Scientist: How does a minibinder grip a patch of strands and loops where greasy side chains lie among charged ones, and backbone groups need hydrogen-bond partners once water is displaced? That is the problem posed by this DUF2116 family Zn-ribbon domain-containing protein from Bacteroidota.

The target sequence is: MIRFCLDCHTEIKGRADKKFCDDQCRNNYNNRRKSVDGEFVRKLNQILNKNRKLLREEIANGQSNVKRETLAKKGFDFDYHTHYHLSDAGKVYIFCYEYGYTLAGDDEVILMKKE

The starting binder is: MSREEFRRRIKAAIAGVVDVNRFPHLFDAIVDYLARRGGRLSERNARQLIRQMVRIFRLPPSLSREEADRLVEELMRILEEYLRENQ

Predicted starting complex, target first:
Amino acid sequence: MIRFCLDCHTEIKGRADKKFCDDQCRNNYNNRRKSVDGEFVRKLNQILNKNRKLLREEIANGQSNVKRETLAKKGFDFDYHTHYHLSDAGKVYIFCYEYGYTLAGDDEVILMKKE
Amino acid sequence: MSREEFRRRIKAAIAGVVDVNRFPHLFDAIVDYLARRGGRLSERNARQLIRQMVRIFRLPPSLSREEADRLVEELMRILEEYLRENQ
């Protein structure tokens, strides 16, 4: 059976369970995967944590009703959330962890902390 | 109109102006809610949910308030037609 290295794609020789030419190929493959996966997760966490912090700060300053544009100018990214809730009354709530918002009027959001 | 046709007409009306692919599961959830329970909402609450749907998916920078309002009213007409036939 012809087998190929997962990293460099050269034919490998040896035991049937061997996946890499040597330890260098194994380390290259694992480092490449860890770097790509880790960066993706860190970027998503950065966006979500920034969103969460912005909501928390507005609530802490006594601001429960703010303009959507104000949050956007502060760097809030409306494309990212952890979850949503659609109530039986037909209201949508969007959350970044324990802090969330619902749309009010044309250009405002109402902020809340999930209990 | 069938529930399938309702979904199709809502999607067609919104697809040219709102990116439903950004939150496809939420879009489907709202449309399914309207099809199953829309008749239990007041006109005001149904309009609010439709307005939320249009805004959640991010308005294009070029979409005016008037264009968004017209879209909301078109979606309300589709909903009202569906409910009239299925109530």

Colleague: All the structures and binding outcomes here are computed, not measured. Each variant is built on the best design so far, the template, and compared with it.

Scientist: What does N45F do in the binder's third helix?

Colleague: The starting binder has no reliable placement on the target, so N45 has no assignable partners. The variant is a poorer predicted binder. Its placement is also uncertain, so contacts cannot say why.

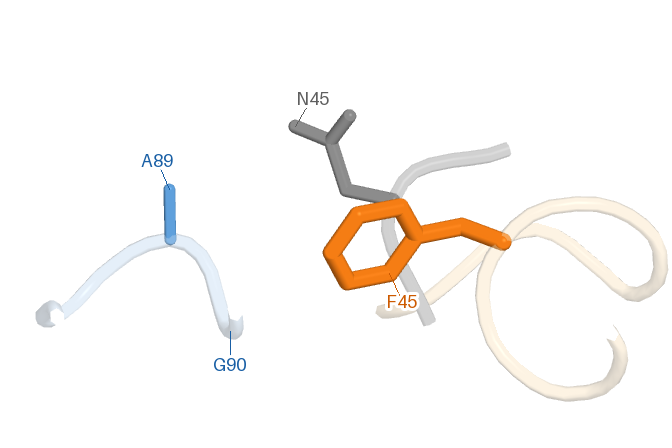
Binder mutation N45F near target A89 and G90, with the old side chain gray, the new one orange and target residues blue. These views use one predicted model apiece and draw its polar contacts as dashes; the text follows the consensus of the predictions, so the two can differ.

Scientist: And Q52E with R55S, in the same helix?

Colleague: Neither original residue has trustworthy contacts. The pair is predicted to be neutral, and the template stays. The helix becomes more negative without finding a definite binding position.

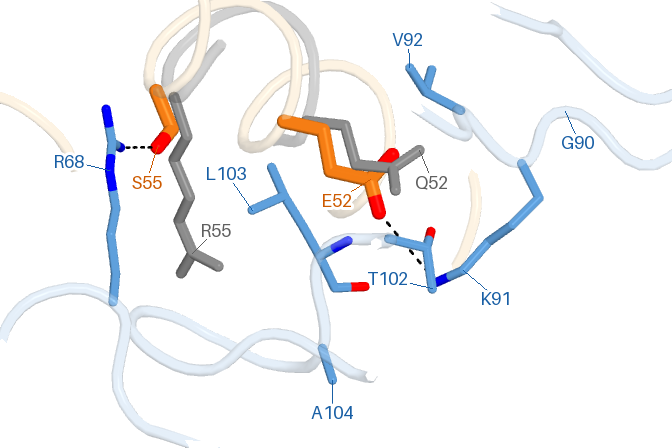
Q52E and R55S with target R68, V92, T102 and L103.

Scientist: What about R65H in the fourth helix?

Colleague: R65's partners are likewise unresolved. Predicted binding is about unchanged, and with histidine the docking remains in doubt. Arginine stays.

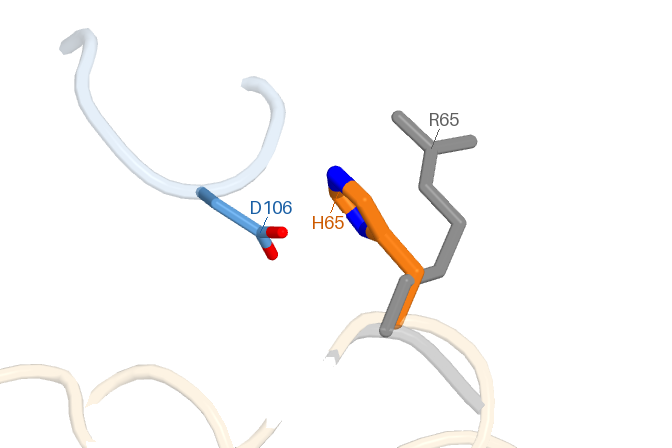
R65H near target D106, with the old binder laid onto the new pose.

Scientist: How does Q52M fare alone?

Colleague: Again, Q52 has no dependable contacts to compare. The mutation is predicted to diminish binding. Methionine gives up the amide's hydrogen-bonding ability, but the uncertain structure supports no firm explanation.

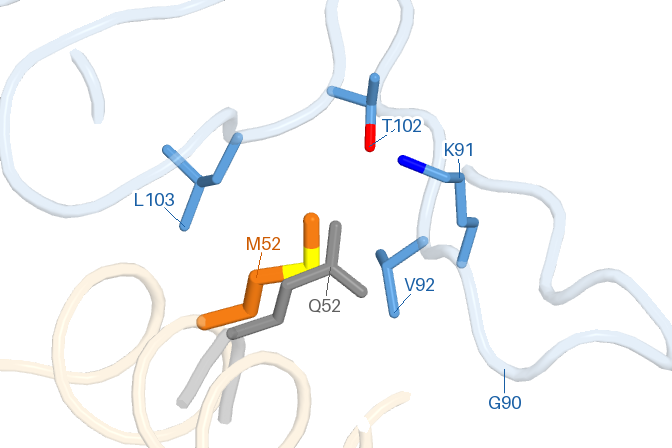
Q52M with target V92, T102 and L103.

Scientist: What happens with F23N, in the loop before the second helix?

Colleague: F23 cannot be placed reliably against the target. Predicted binding is far stronger, and this variant becomes the template. The binder now has a defined position, with N23 just grazing target D79 and H81. Such light contact hardly explains the gain. Removing a rigid aromatic ring from this polar neighborhood may be what matters.

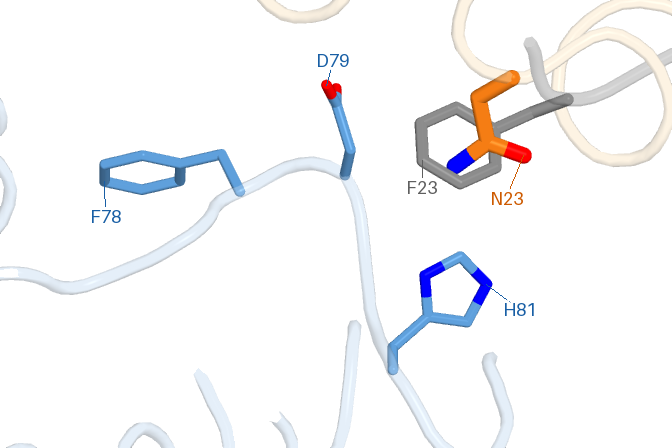
F23N with target F78, D79 and H81.

Scientist: What about L49N together with L59Y?

Colleague: Binder L49, in the third helix, rests on target G90, while L59, in the following loop, lies against target R68 and F78. The variant is a much poorer predicted binder. Its placement becomes uncertain. A polar amide may suit position 49 badly, or tyrosine may crowd position 59, but the pair does not separate these possibilities.

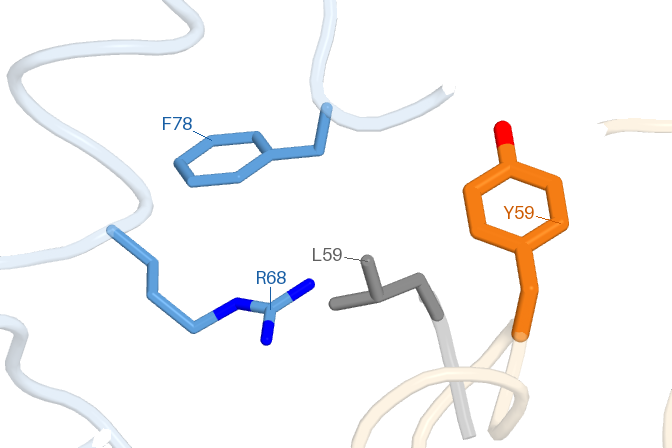
L59Y with target R68 and F78.

Scientist: And Y82F, in the fourth helix?

Colleague: Y82 makes no consistent contact with the target. The mutation is predicted to be neutral and is not kept. F82 also stays off the interface, probably making the hydroxyl irrelevant there. Elsewhere, binder L26 meets target H81 and binder I56 meets target I94, without evident benefit.

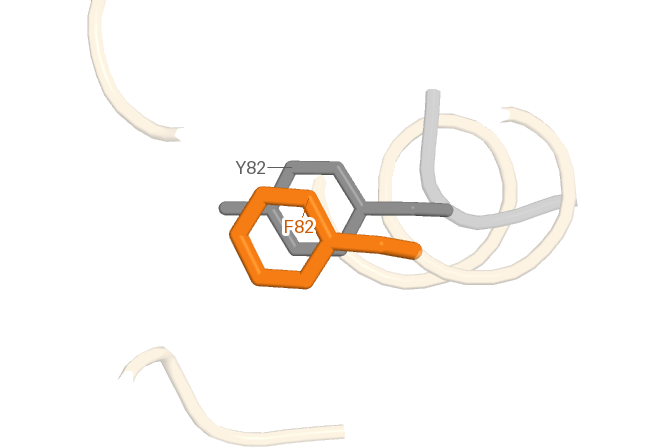
Y82F, with no target residue close enough to draw.

Scientist: What does Q52V do on this template?

Colleague: Binder Q52 now hydrogen-bonds to target T102 and to the backbone of target V92 and L103. The mutation is predicted to be strongly deleterious. Valine touches V92 and L103 but cannot make those bonds. The binder shifts: its I30 leaves target L86, and its Y33 trades contact with target S87 and a hydrogen bond to D88 for interactions with G90 and packing against D88. Glutamine's reach and polar tip probably hold the helix in register with the strands.

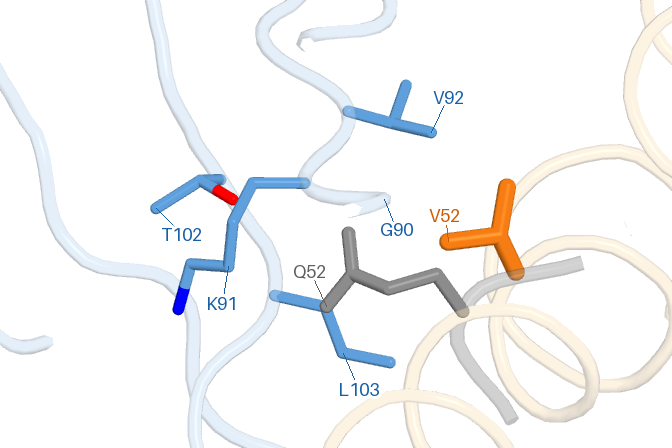
Q52V with target V92, T102 and L103.

Scientist: How about Y33T in the second helix?

Colleague: Y33 lies across target L86 and S87 and hydrogen-bonds to both the backbone and side chain of target D88. Predicted binding is weaker. Threonine only brushes L86, apparently too short to replace the ring or its distant hydroxyl. Added packing by binder Q52 and I56 does not compensate.

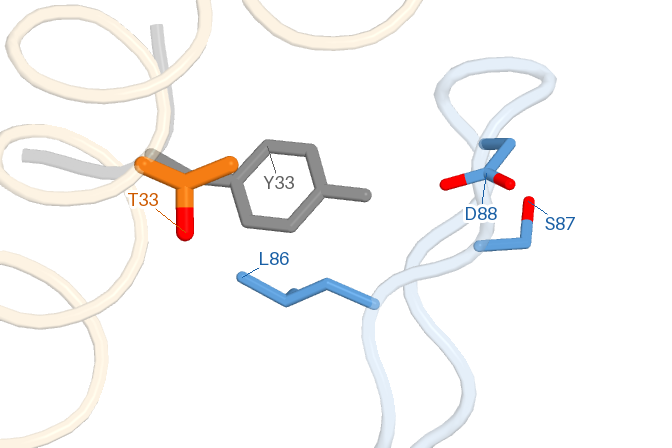
Y33T with target L86, S87 and D88.

Scientist: Back in the loop, what does N23M do?

Colleague: N23 only skims target D79 and H81. The mutation is predicted to boost binding and joins the template. Methionine settles against both residues, plausibly because its flexible chain offers more surface than asparagine while fitting more easily than phenylalanine. Binder L49 also gains a backbone-to-backbone hydrogen bond with target G90, and binder I56 contacts target I94.

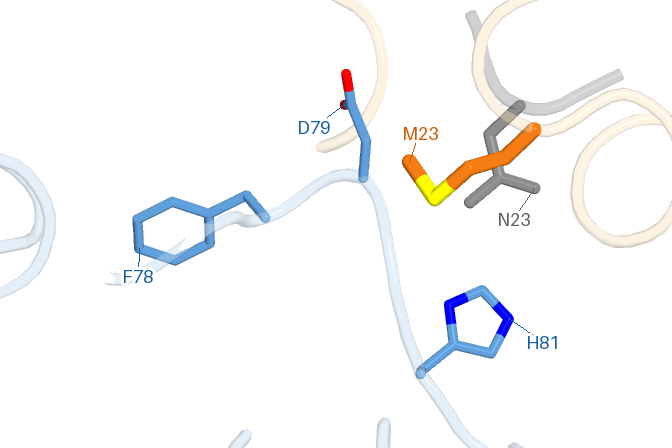
N23M with target F78, D79 and H81.

Scientist: What of L26I combined with R55L?

Colleague: L26, in the second helix, touches target Y84. Binder R55 lies along target L103 and G105, hydrogen-bonds to G105's backbone and forms a salt bridge with target D106, while its own backbone bonds to target R68. Predicted binding is far weaker. I26 contacts target H81, Y84 and I94. L55 keeps the R68 bond and touches L103 and D106, but loses arginine's polar side-chain links. Binder M23, L49 and Q52 each lose an interaction too. Either the lost charge or isoleucine's different branching could be responsible.

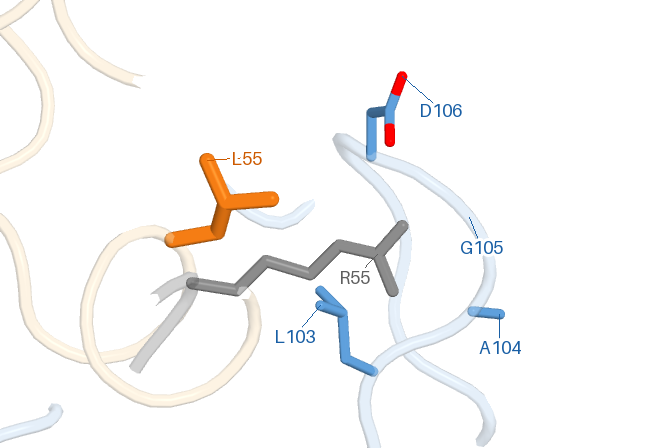
R55L with target L103, A104, G105 and D106.

Scientist: And L41K, in the loop between the second and third helices?

Colleague: L41 leans against target D88. The variant is a poorer predicted binder. Despite the acid nearby, lysine finds no lasting partner, and binder M23, I30 and Y33 lose contact with target D79, L86 and S87, respectively. New hydrogen bonds to the target's backbone at A89 and G90 do not offset this. Leucine may help seat this edge of the interface.

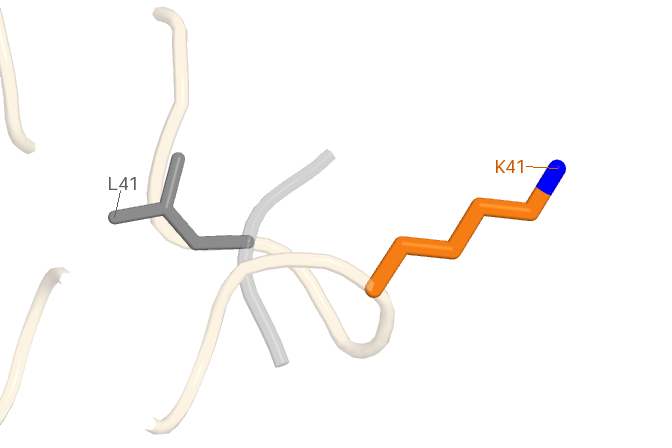
L41K, with the old binder laid onto the new pose and no target residue close enough to draw.

Scientist: What about L41M with I56E?

Colleague: L41 touches target D88, and I56, in the third helix, nestles against target V92, I94 and L103. The pair is predicted to diminish binding greatly. Methionine preserves the D88 contact, while glutamate leaves the hydrophobic cluster for a salt bridge with target R68. Hydrogen bonds from binder L49 to target G90 and binder Q52 to target T102 also disappear. Losing the greasy contact at 56 is the likelier cause, though neither mutation is isolated.

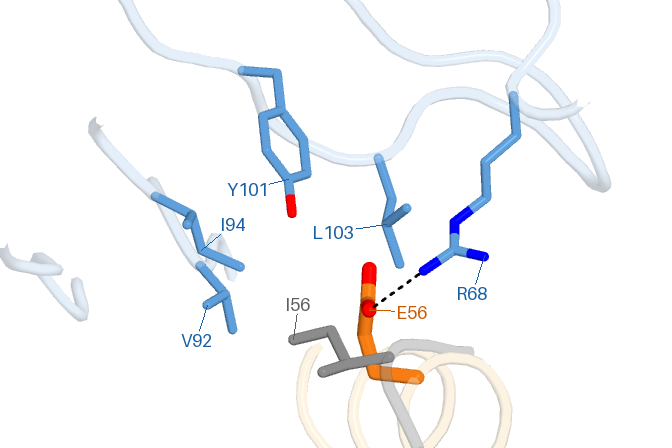
I56E with target R68, V92, I94 and L103.

Scientist: How do A29S and R37F fare in the second helix?

Colleague: A29 sits against target Y84, and R37 forms a salt bridge with target D88. Together they are predicted to be deleterious. Serine keeps the Y84 contact and adds a hydrogen bond, but phenylalanine has no stable partner, and binder Y33 loses its hold on target S87 and the D88 backbone. The losses around D88 may outweigh the new bond, although serine could also contribute.

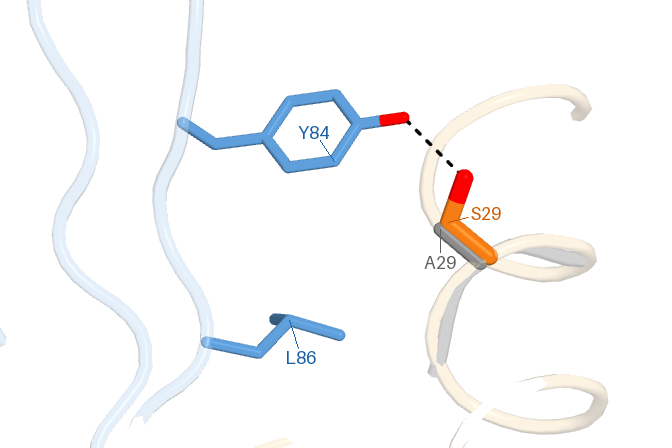
A29S with target Y84 and L86.

Scientist: What does Q48N do in the third helix?

Colleague: Q48 contacts target G90. Predicted binding stays about the same, and so does the template. The shorter amide still reaches G90, suggesting some tolerance of length, although binder L49 loses its backbone hydrogen bond to that glycine.

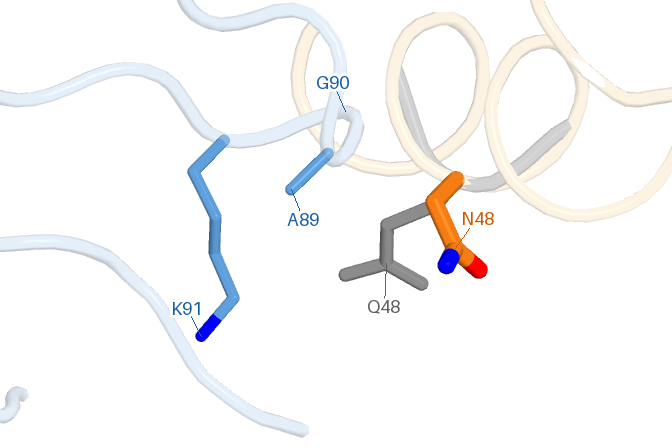
Q48N with target A89, G90 and K91.

Scientist: And L49K, next door?

Colleague: L49 covers target G90, and their backbones share a hydrogen bond. This variant is a far poorer predicted binder, with no dependable placement. As may be true of asparagine here, lysine probably brings a polar group where a nonpolar surface fits best.

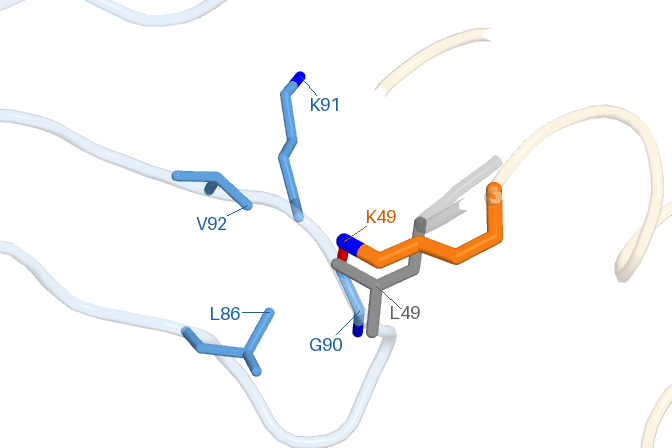
L49K with target L86, G90, K91 and V92.

Scientist: What happens with A29G and L49M?

Colleague: A29 touches target Y84, and L49 has its packing and backbone bond with target G90. The pair is predicted to be beneficial and becomes the template. Glycine only grazes target Y84 and L86. Methionine keeps the G90 interactions and also reaches L86, while binder Q52 gains contact with target V92. A longer nonpolar chain may fill the space better, or glycine may allow a closer approach, so neither gets sole credit.

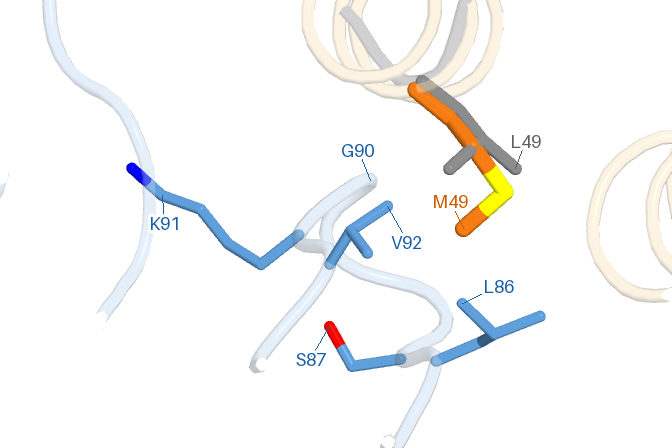
L49M with target L86, G90 and V92.

Scientist: Which design is best overall?

Colleague: The one carrying M23, reached through F23N and then N23M, plus A29G and L49M. It is a far better predicted binder than the start, with a confidently modelled interface.

Its sequence is: MSREEFRRRIKAAIAGVVDVNRMPHLFDGIVDYLARRGGRLSERNARQMIRQMVRIFRLPPSLSREEADRLVEELMRILEEYLRENQ

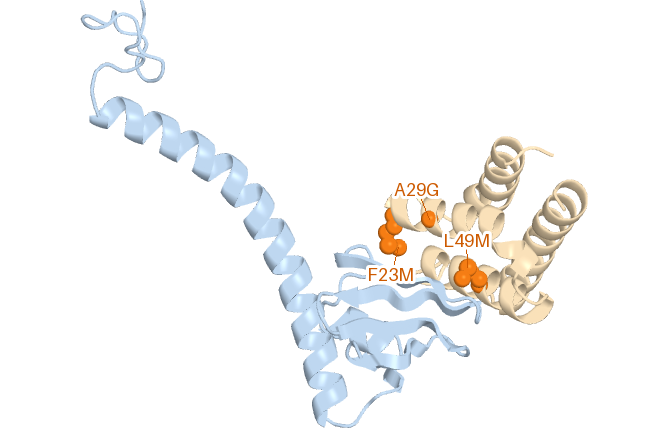
The final complex, with the target pale blue, the binder pale orange and side chains that differ from the start as orange spheres.

Scientist: So what does this target want from a binder?

Colleague: The predictions favor nonpolar packing combined with well-placed hydrogen bonds. On the binder's third helix, that means a nonpolar residue such as methionine at 49 over target L86 and G90, glutamine at 52 bonding to target V92, T102 and L103, and isoleucine at 56 against target V92, I94 and L103. Around target D88, they favor binder Y33, R37 and L41. Beside target D79 and H81, flexible methionine suits binder position 23. Binder L26, G29, R55 and L59 complete the favored arrangement, though these, like R37, M49 and I56, are judged only from paired mutations.

The predictions argue against phenylalanine at binder position 23, polar or charged residues at 49 and probably 56, nonpolar replacements at 52, and a short side chain at 33. They also caution against trading a fitted hydrophobic contact for a charge merely because an opposite charge lies nearby.